A protein surface that mixes oily side chains with charged ones poses a double problem. A binder must cover the nonpolar groups closely while compensating the polar ones for any water it displaces. The site here, on a RelE/ParE family toxin of a type II toxin-antitoxin system from Prevotellaceae, sets helical phenylalanines beside strands and loops that carry both acids and bases. The binder is a nanobody (VHH).

Target sequence: MELRWLPFASEQLRADMQYVVDNFGEITAKKSLRRILDKVNELRKNPDIGIWDKKFSSDGIKVRHLNIGPNMVFYLIDRYEVVVIAVMHCKQSSYVINRAIRYALKNFFES

Starting nanobody: DVQLQASGGGSVQAGGSLRLSCVASQNLDDFSILGWYRQVPGSQRERVALIYRTYIEYAGSVEGRFTISRDNAKNSIYLQMNNLKPEDSAVYYCRARDRNVYWGQGTQVTVSS

Predicted structure:
């Protein structure tokens, strides 16, 4: 399958990696980024490996996520592609995560 | 090449109804997202309604008054517009997405007081 990153998700990843640079250094950030990108790239061949998020899923919409270290990468499987819609940190509150995923779904529908 | 042909616009008094139609040149199951947008001169196009598989969503300003539907046998998407208001006056466009975005040519809806 093809892999597409929504701009919101790409910006969240950039911001998360900048936080890692600022607090843990560039070597750690590069290692973390490589791990995330390699794991997300596996979705091209194995899109169903992510955890199903029932609370963000409804008839016709199936949201899944990968846990990669402290990062949660949210995606959905569309007809021809896997679409990465959000990147969140596992320590963010349920309220913040829920709001971000609702916003990310809106961005997907407008894409 | 994908073509979308919108029709059904016209002039109506406030409180009236219109039904818009959009005929696609291919099977609707070839698209992931189907929708209706509208635009008044000088403004950006705004989404009115969408269908994604079995999921349907409306803009808050039209919810309860407008209904989007599809008929796969006719390759057609519809927008039933009830209880029309002057602020619903706009050019209405159907939109379909696969890997690319496709737009219909638009159909004018005019609602008078």
């Amino acid at each position: 399958m093809e892999l597409r990153w929504l701009p919101f998700a790409s910006e969240q990843l950039r911001a998360d990696m900048q936080y890692v640079v600022d607090n843990f250094g560039e070597i750690t950030a590069k290692k973390s980024l490589r791990r995330i990108l390699d794991k997300v790239n596996e979705l091209r061949k194995n899109p169903d490996i992510g955890i199903w998020d029932k609370k963000f899923s409804s008839d016709g919409i199936k949201v899944r996520h990968l846990n990669i270290g402290p990062n949660m990468v949210f995606y959905l499987i569309d007809r021809y592609e896997v679409v990465v819609i959000a990147v969140m940190h596992c320590k963010q509150s349920s309220y913040v995560i829920n709001r971000a995923i609702r916003y990310a779904l809106k961005n997907f529908f407008e894409s | 090449d994908v073509q979308l042909q919108a029709s059904g616009g016209g002039s109506v008094q406030a409180g009236g109804s219109l039904r818009l139609s959009c005929v696609a040149s291919q099977n609707l199951d070839d698209f992931s997202i189907l929708g209706w947008y509208r635009q008044v001169p000088g403004s950006q196009r705004e989404r009115v309604a969408l269908i994604y598989r079995t999921y349907i969503e409306y803009a808050g300003s039209v919810e309860g008054r407008f209904t989007i539907s599809r008929d796969n046998a006719k390759n057609s998407i519809y927008l039933q517009m009830n209880n029309l208001k002057p602020e619903d006056s706009a050019v209405y466009y159907c939109r379909a997405r696969d890997r690319n975005v496709y737009w219909g040519q638009g159909t004018q809806v005019t609602v008078s007081s």

All structures and changes in binding described here are computed, and none is confirmed by measurement. Residues are numbered sequentially along each chain, not by an antibody convention. Each design is built from the incumbent, the best design so far, and compared with it. Substitutions are always in the binder.

## Design 1: positions 52, 54 and 97

The binder with Tyr52Ile/Thr54Asn/Arg97Gln is predicted to fall far short of the incumbent, here the starting nanobody, and is not discussed in structural terms because its placement is unreliable. The original residues are more informative. In CDR2, Tyr52 lies against target Gly60, Ile61, Phe108 and Phe109 and hydrogen-bonds to Asp78, while Thr54 bonds to the target backbone at Asp59 and Gly60. Arg97, in CDR3, rests on target Ser111 near Arg4. Isoleucine offers neither tyrosine's ring nor its hydroxyl, but any of the substitutions could contribute.

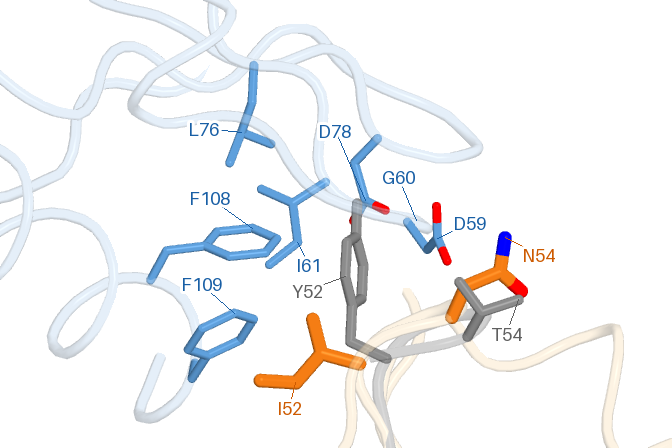
Tyr52Ile and Thr54Asn, laid onto the earlier pose near target Asp59, Gly60, Asp78 and Phe109, with old side chains gray, new ones orange and target residues blue. In every panel, a dashed line is a polar contact in that particular model; the description keeps to bonds found in a majority of the models.

## Design 2: positions 29, 32 and 55

The Asp29Asn/Ser32Thr/Tyr55Leu variant is judged a far poorer binder in the prediction, with no dependable bound structure. In the incumbent's CDR1, the backbone of Asp29 bonds to target Arg79, and Ser32 grazes target Asp78. Tyr55, in CDR2, covers target Ile61 and Phe109. Leucine remains hydrophobic but lacks a flat face, which may matter, though its effect is not isolated.

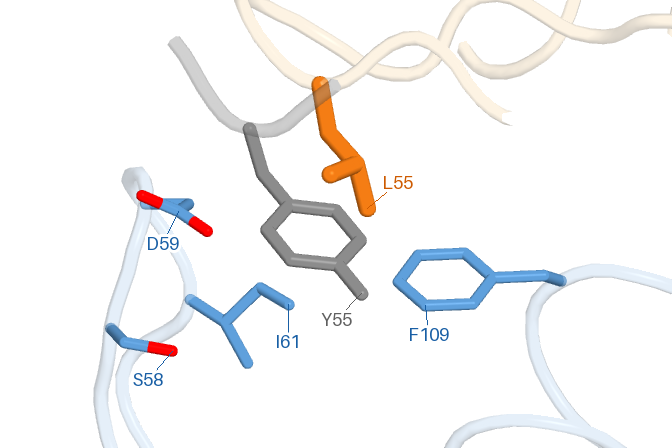
Tyr55Leu beside target Asp59, Ile61 and Phe109.

## Design 3: position 98

Asp98Met is a predicted gain for binding and becomes the incumbent. The CDR3 aspartate only brushes target Tyr80, whereas methionine settles against it, and binder Arg99 gives up its own packing there. A carboxylate is costly to strip of water, so a neutral residue probably makes a better neighbor for this aromatic ring.

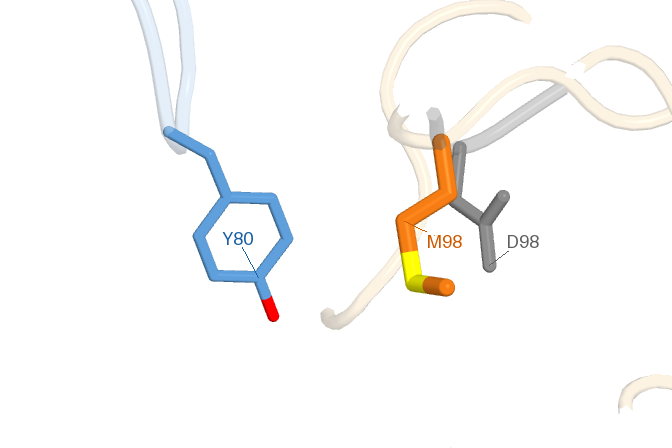
Asp98Met beside target Tyr80.

## Design 4: positions 30, 33 and 52

Asp30Gly/Ile33Pro/Tyr52Asn stands far below the incumbent in computed binding and cannot be placed with confidence. In the incumbent's CDR1, Asp30 forms a salt bridge with target Arg79, and Ile33 joins Tyr52 against target Phe108 and Phe109. The substitutions remove a charge and much nonpolar surface, and glycine and proline may also reshape the loop. These effects cannot be separated.

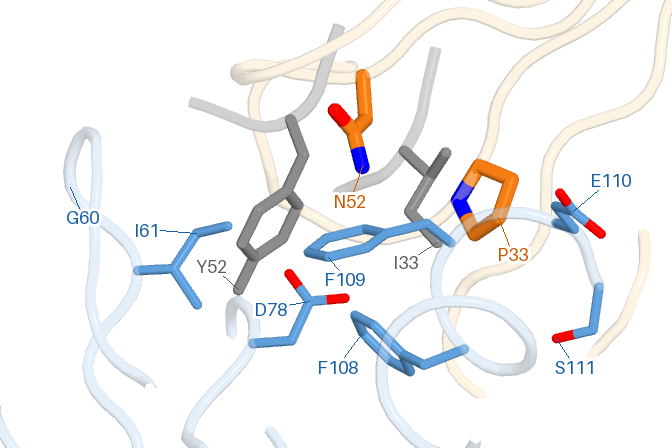
Tyr52Asn and Ile33Pro near target Ile61, Asp78, Phe108 and Phe109.

## Design 5: position 101

The binder bearing Val101Ile is expected to engage the target about as tightly as the incumbent, and the substitution is not kept. Either residue at this CDR3 position makes only glancing contact with target Ser111. The added carbon apparently finds nothing more to bury.

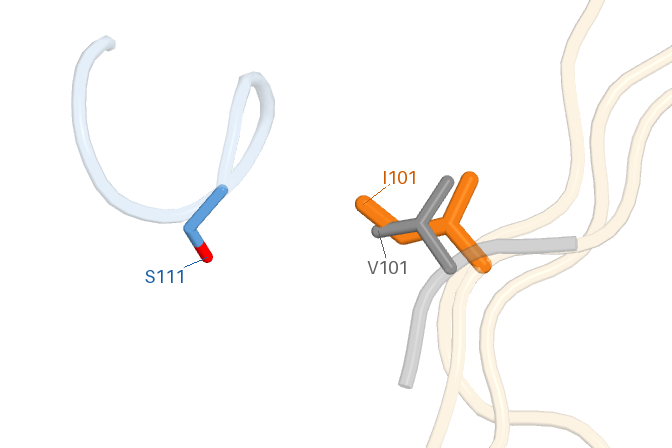
Val101Ile beside target Ser111.

## Design 6: positions 50, 97 and 99

Leu50Asp/Arg97Lys/Arg99Asn greatly hinders predicted binding and leaves the binder's position uncertain. In the incumbent, Leu50 of CDR2 lies on target Phe109, Arg97 rests on target Ser111 and bonds to its backbone, and Arg99 of CDR3 pairs with target Glu2. A carboxylate beside a phenyl ring and a lost ion pair are both plausible penalties, as is the exchange of guanidinium for an amine.

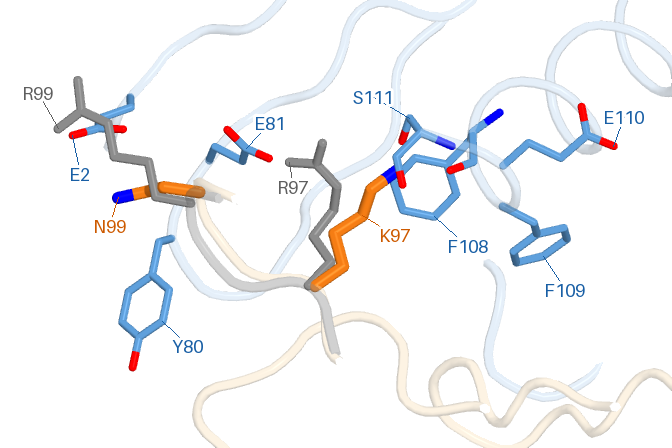
Arg97Lys and Arg99Asn, laid onto the earlier pose near target Glu2, Tyr80 and Ser111.

## Design 7: positions 33 and 57

The binder with Ile33Trp/Glu57Phe is predicted to underperform the incumbent by a wide margin, and no reliable complex emerges. Ile33 already fits against target Phe108 and Phe109, while Glu57 of CDR2 only skims Phe109. Aromatic rings might seem natural partners for this patch, but they need room. Crowding is a possible explanation, though neither substitution is tested alone.

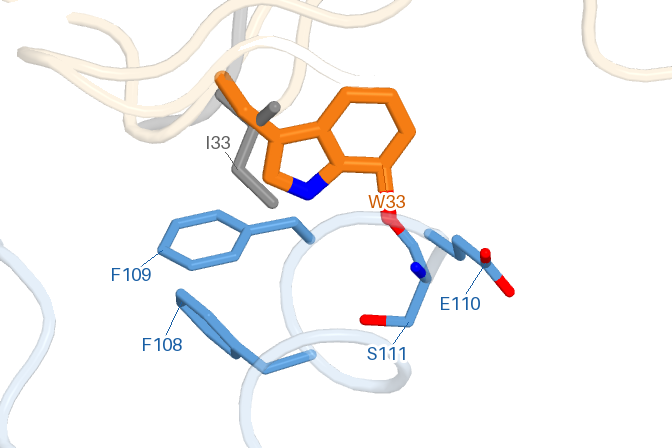
Ile33Trp near target Phe108, Phe109 and Ser111.

## Design 8: position 55

The Tyr55Lys variant is computed to bind less well than the incumbent. Lysine keeps contact with target Phe109 but lies against Asp59 in place of Ile61. Binder Glu57 now packs against Phe109, binder Arg53 loses its bond to the backbone of target Ile77, and binder Arg47 approaches the similarly charged target Lys106. A slender, charged chain seems a poor replacement for a ring spanning Ile61 and Phe109.

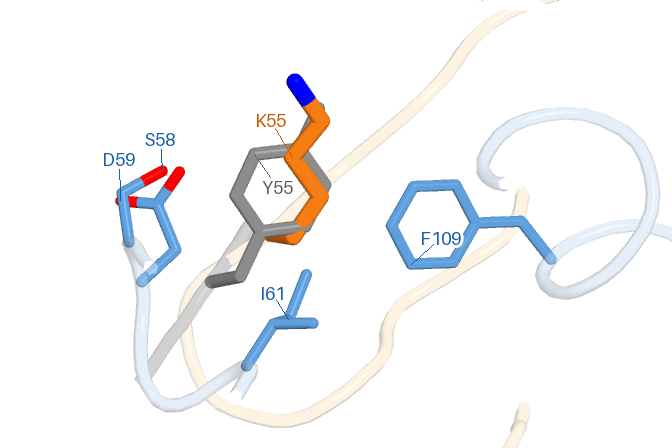
Tyr55Lys beside target Asp59, Ile61 and Phe109.

## Design 9: positions 33, 95 and 97

Ile33Asn/Arg95Asn/Arg97Met amounts to a large predicted loss for binding, without a trustworthy pose. It puts an amide where Ile33 meets the target phenylalanines. It also removes CDR3 arginines that bond to the target backbone, Arg95 at Glu110 and Ser111 and Arg97 at Ser111. Asparagine lacks arginine's reach and methionine its hydrogen-bond donors, so both polar and nonpolar contacts may suffer.

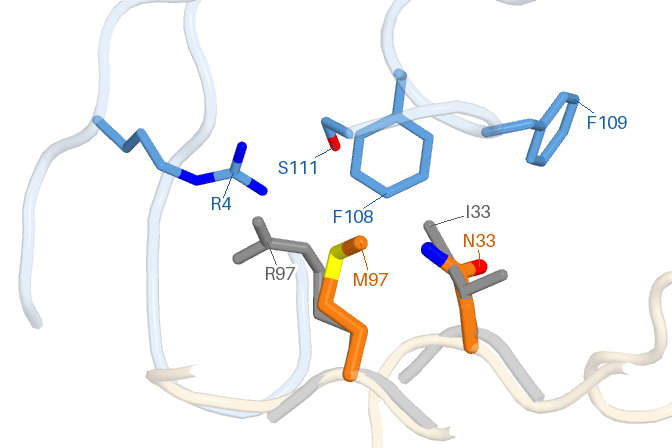
Arg97Met and Ile33Asn, laid onto the earlier pose near target Arg4, Phe108, Phe109 and Ser111.

## Design 10: position 33

Ile33His ranks below the incumbent in predicted binding. Histidine still contacts target Phe108 and Phe109 and even adds a hydrogen bond to the Phe108 backbone, but binder Ser32 loses the bond it makes to target Asp78 in the incumbent. A new hydrogen bond need not be a net benefit: the polar ring probably suits this oily spot less well than an aliphatic group.

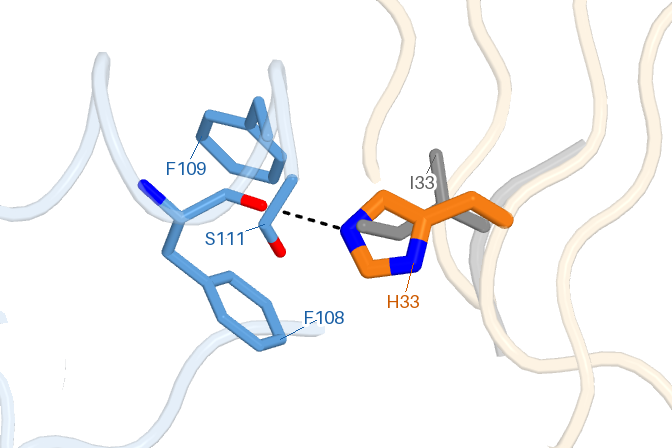
Ile33His beside target Phe108 and Phe109.

## Design 11: position 30

The binder bearing Asp30Phe is modelled as engaging the target far less tightly than the incumbent. The salt bridge to target Arg79 disappears, and phenylalanine finds no stable partner. Binder Asp29 trades its backbone bond to Arg79 for a salt bridge, Phe31 leans on Arg79, and framework Tyr37 bonds to target Glu110. Meanwhile Ser32 releases target Asp78, and Met98 leaves target Tyr80. This broad rearrangement suggests that the bulky ring disturbs how the binder sits, beyond simply removing a charge.

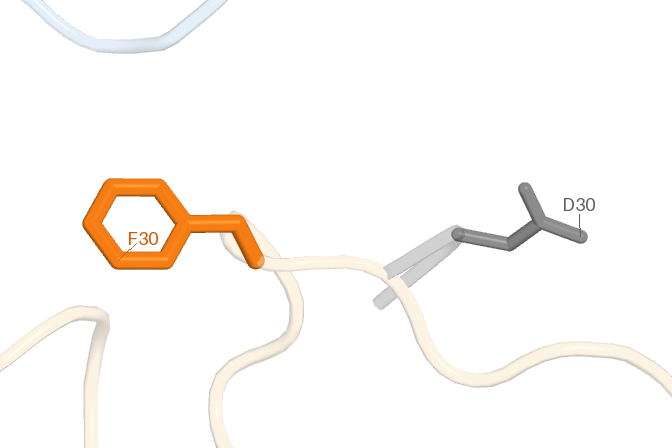
Asp30Phe, with the old binder laid onto the new pose and no target residue close enough to draw.

## Design 12: position 53

Arg53Gln is roughly neutral for predicted binding and is not carried forward. The CDR2 arginine lies on target Gly60 and bonds to the backbone of Ile77, while glutamine only grazes these residues and Asp78. The binder's Asp30 salt bridge to Arg79 and Tyr52 hydrogen bond to Asp78 also vanish. The contacts do not explain why this costs so little, but none of the lost interactions appears indispensable.

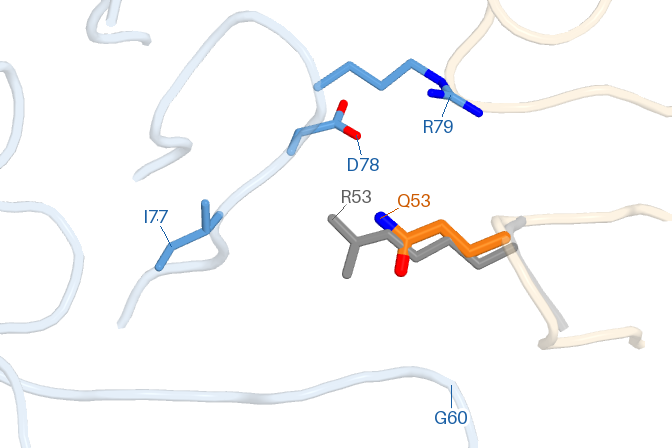
Arg53Gln near target Gly60, Ile77, Asp78 and Arg79.

## Design 13: positions 32 and 55

The binder with Ser32Gly/Tyr55Thr is expected to trail the incumbent badly, and its bound arrangement is unresolved. Glycine removes the hydroxyl available to target Asp78, and threonine is probably too short to cover target Ile61 and Phe109 as tyrosine does. The result agrees with a preference for a ring at 55 without establishing which substitution matters more.

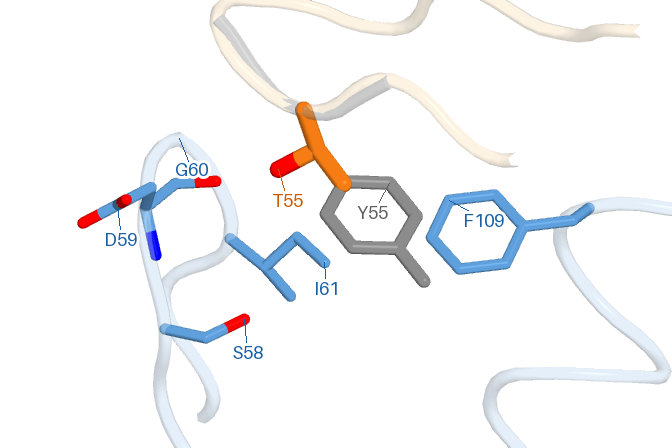
Tyr55Thr, laid onto the earlier pose near target Asp59, Ile61 and Phe109.

## Design 14: position 97

The Arg97Phe variant is predicted to bind far worse than the incumbent and yields no convincing pose. Arg97 lies near target Arg4, so removing its charge might look helpful. Yet phenylalanine cannot reproduce the side-chain hydrogen bonding available at target Ser111, and it has a different shape. Since lysine, glutamine and methionine also appear here only in poorly ranked designs, arginine's reach and guanidinium group may outweigh the repulsion.

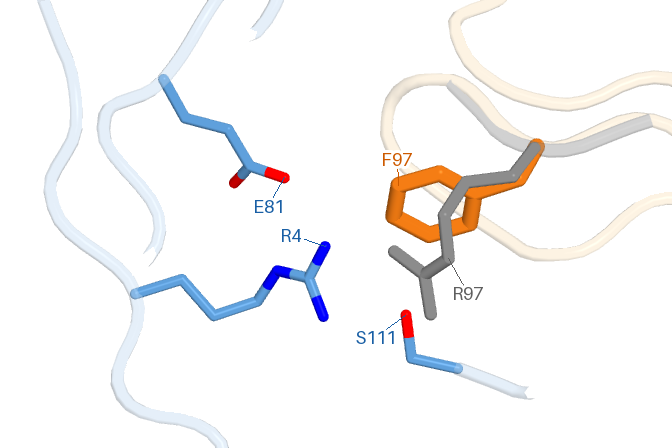
Arg97Phe, laid onto the earlier pose near target Arg4, Glu81 and Ser111.

## Design 15: positions 53 and 98

Arg53Asn/Met98Gly is a computed gain for binding and becomes the incumbent. Asn53 stays against target Gly60, exchanging the Ile77 backbone bond for hydrogen bonds to the Gly60 backbone and Arg79. Gly98 replaces methionine's packing on target Tyr80 with a bond from its own backbone. The backbone of binder Phe31 also bonds to Arg79, although framework Arg70 now lies near that like charge, and the Asp30 salt bridge and Tyr52 bond to Asp78 are lost. Smaller, neutral residues may let the loops settle closer, but neither substitution can be credited alone.

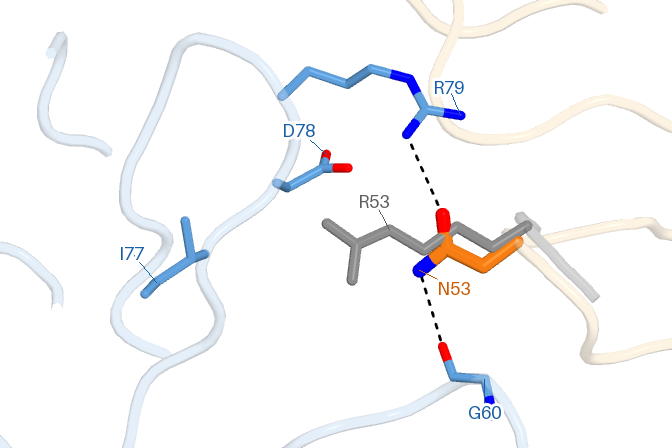
Arg53Asn near target Gly60, Ile77, Asp78 and Arg79.

## Design 16: positions 31 and 52

Phe31His/Tyr52Glu falls far behind the incumbent in predicted binding, with no well-defined complex. Phe31 of CDR1 meets target Arg79 through its backbone, which histidine could in principle preserve. Glutamate, however, replaces a ring lying on target Ile61, Asp78, Phe108 and Phe109 with a charge beside an acid and nonpolar groups. That is the likelier liability, though it is not isolated.

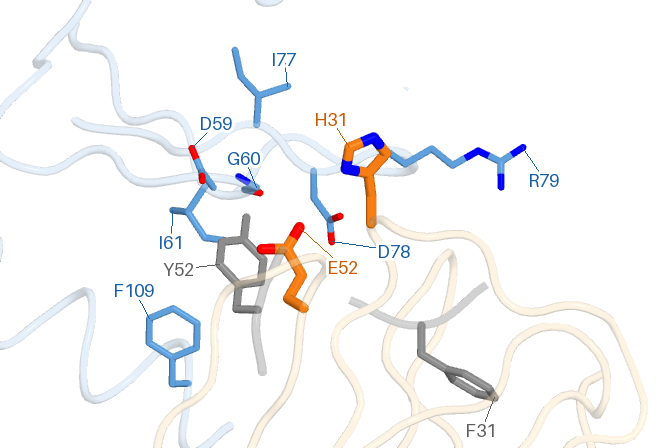
Tyr52Glu and Phe31His near target Ile61, Asp78, Arg79 and Phe109.

## Design 17: positions 30, 31 and 33

The binder bearing Asp30Asn/Phe31Val/Ile33Val is predicted to engage the target more tightly than the incumbent and replaces it. Asp30 by now only brushes target Tyr80, and Asn30 touches target Arg79 just as lightly. Val31 retains the backbone bond to Arg79, and Val33 still packs against target Phe108 and Phe109. In CDR2, Tyr52 regains its hydrogen bond to target Asp78, and Thr54 gains one to Asp59. A trimmer CDR1 may help its neighboring loop seat, but the individual contributions are unknown.

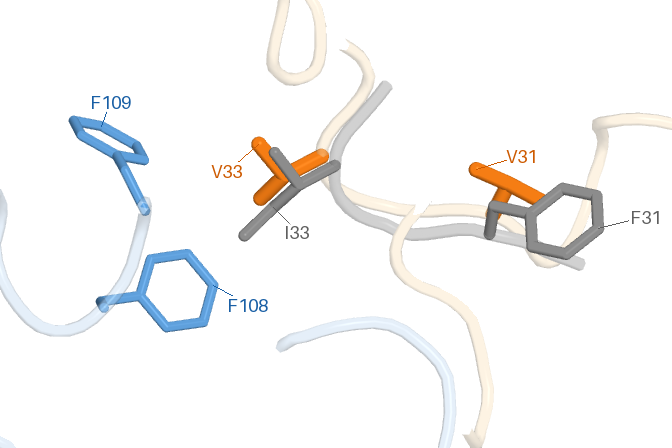
Ile33Val and Phe31Val, with target Phe108 and Phe109.

## The resulting design

Design 17 is the best overall. It differs from the start by Asp30Asn/Phe31Val/Ile33Val/Arg53Asn/Asp98Gly and is predicted to bind far better, with a confidently modelled interface.

Final nanobody: DVQLQASGGGSVQAGGSLRLSCVASQNLDNVSVLGWYRQVPGSQRERVALIYNTYIEYAGSVEGRFTISRDNAKNSIYLQMNNLKPEDSAVYYCRARGRNVYWGQGTQVTVSS

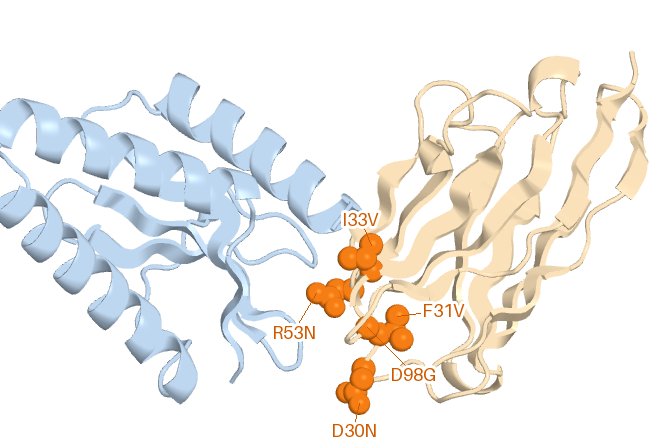
The whole final complex, with the target pale blue, the binder pale orange and side chains that differ from the start as orange spheres.

## What this target asks of a binder

The predictions favor close nonpolar cover for target Ile61, Phe108 and Phe109: a compact aliphatic residue at binder position 33, leucine at 50 and tyrosines at 52 and 55. Single substitutions support the choices at 33 and 55, while the evidence for 50 and 52 comes from contacts and combined changes.

Around this patch they favor small hydrogen-bonding residues. Binder Ser32 joins Tyr52 at target Asp78, Asn53 and Thr54 hold the target loop at Asp59 and Gly60, and Asn53 shares target Arg79 with the binder backbone at 29 and 31. A salt bridge from position 30 is dispensable. In CDR3, the favored arrangement keeps Arg95 and Arg97 at the target's end around Ser111, Arg99 paired with target Glu2, and an uncharged residue at 98 beside target Tyr80. Framework Tyr37 and Arg47 meet target Glu110, though neither is varied.

The predictions disfavor phenylalanine at 30 or 97, histidine at 33 and lysine at 55. More tentatively, they argue against acids at 50 or 52 and against crowding the target's phenylalanines with larger rings.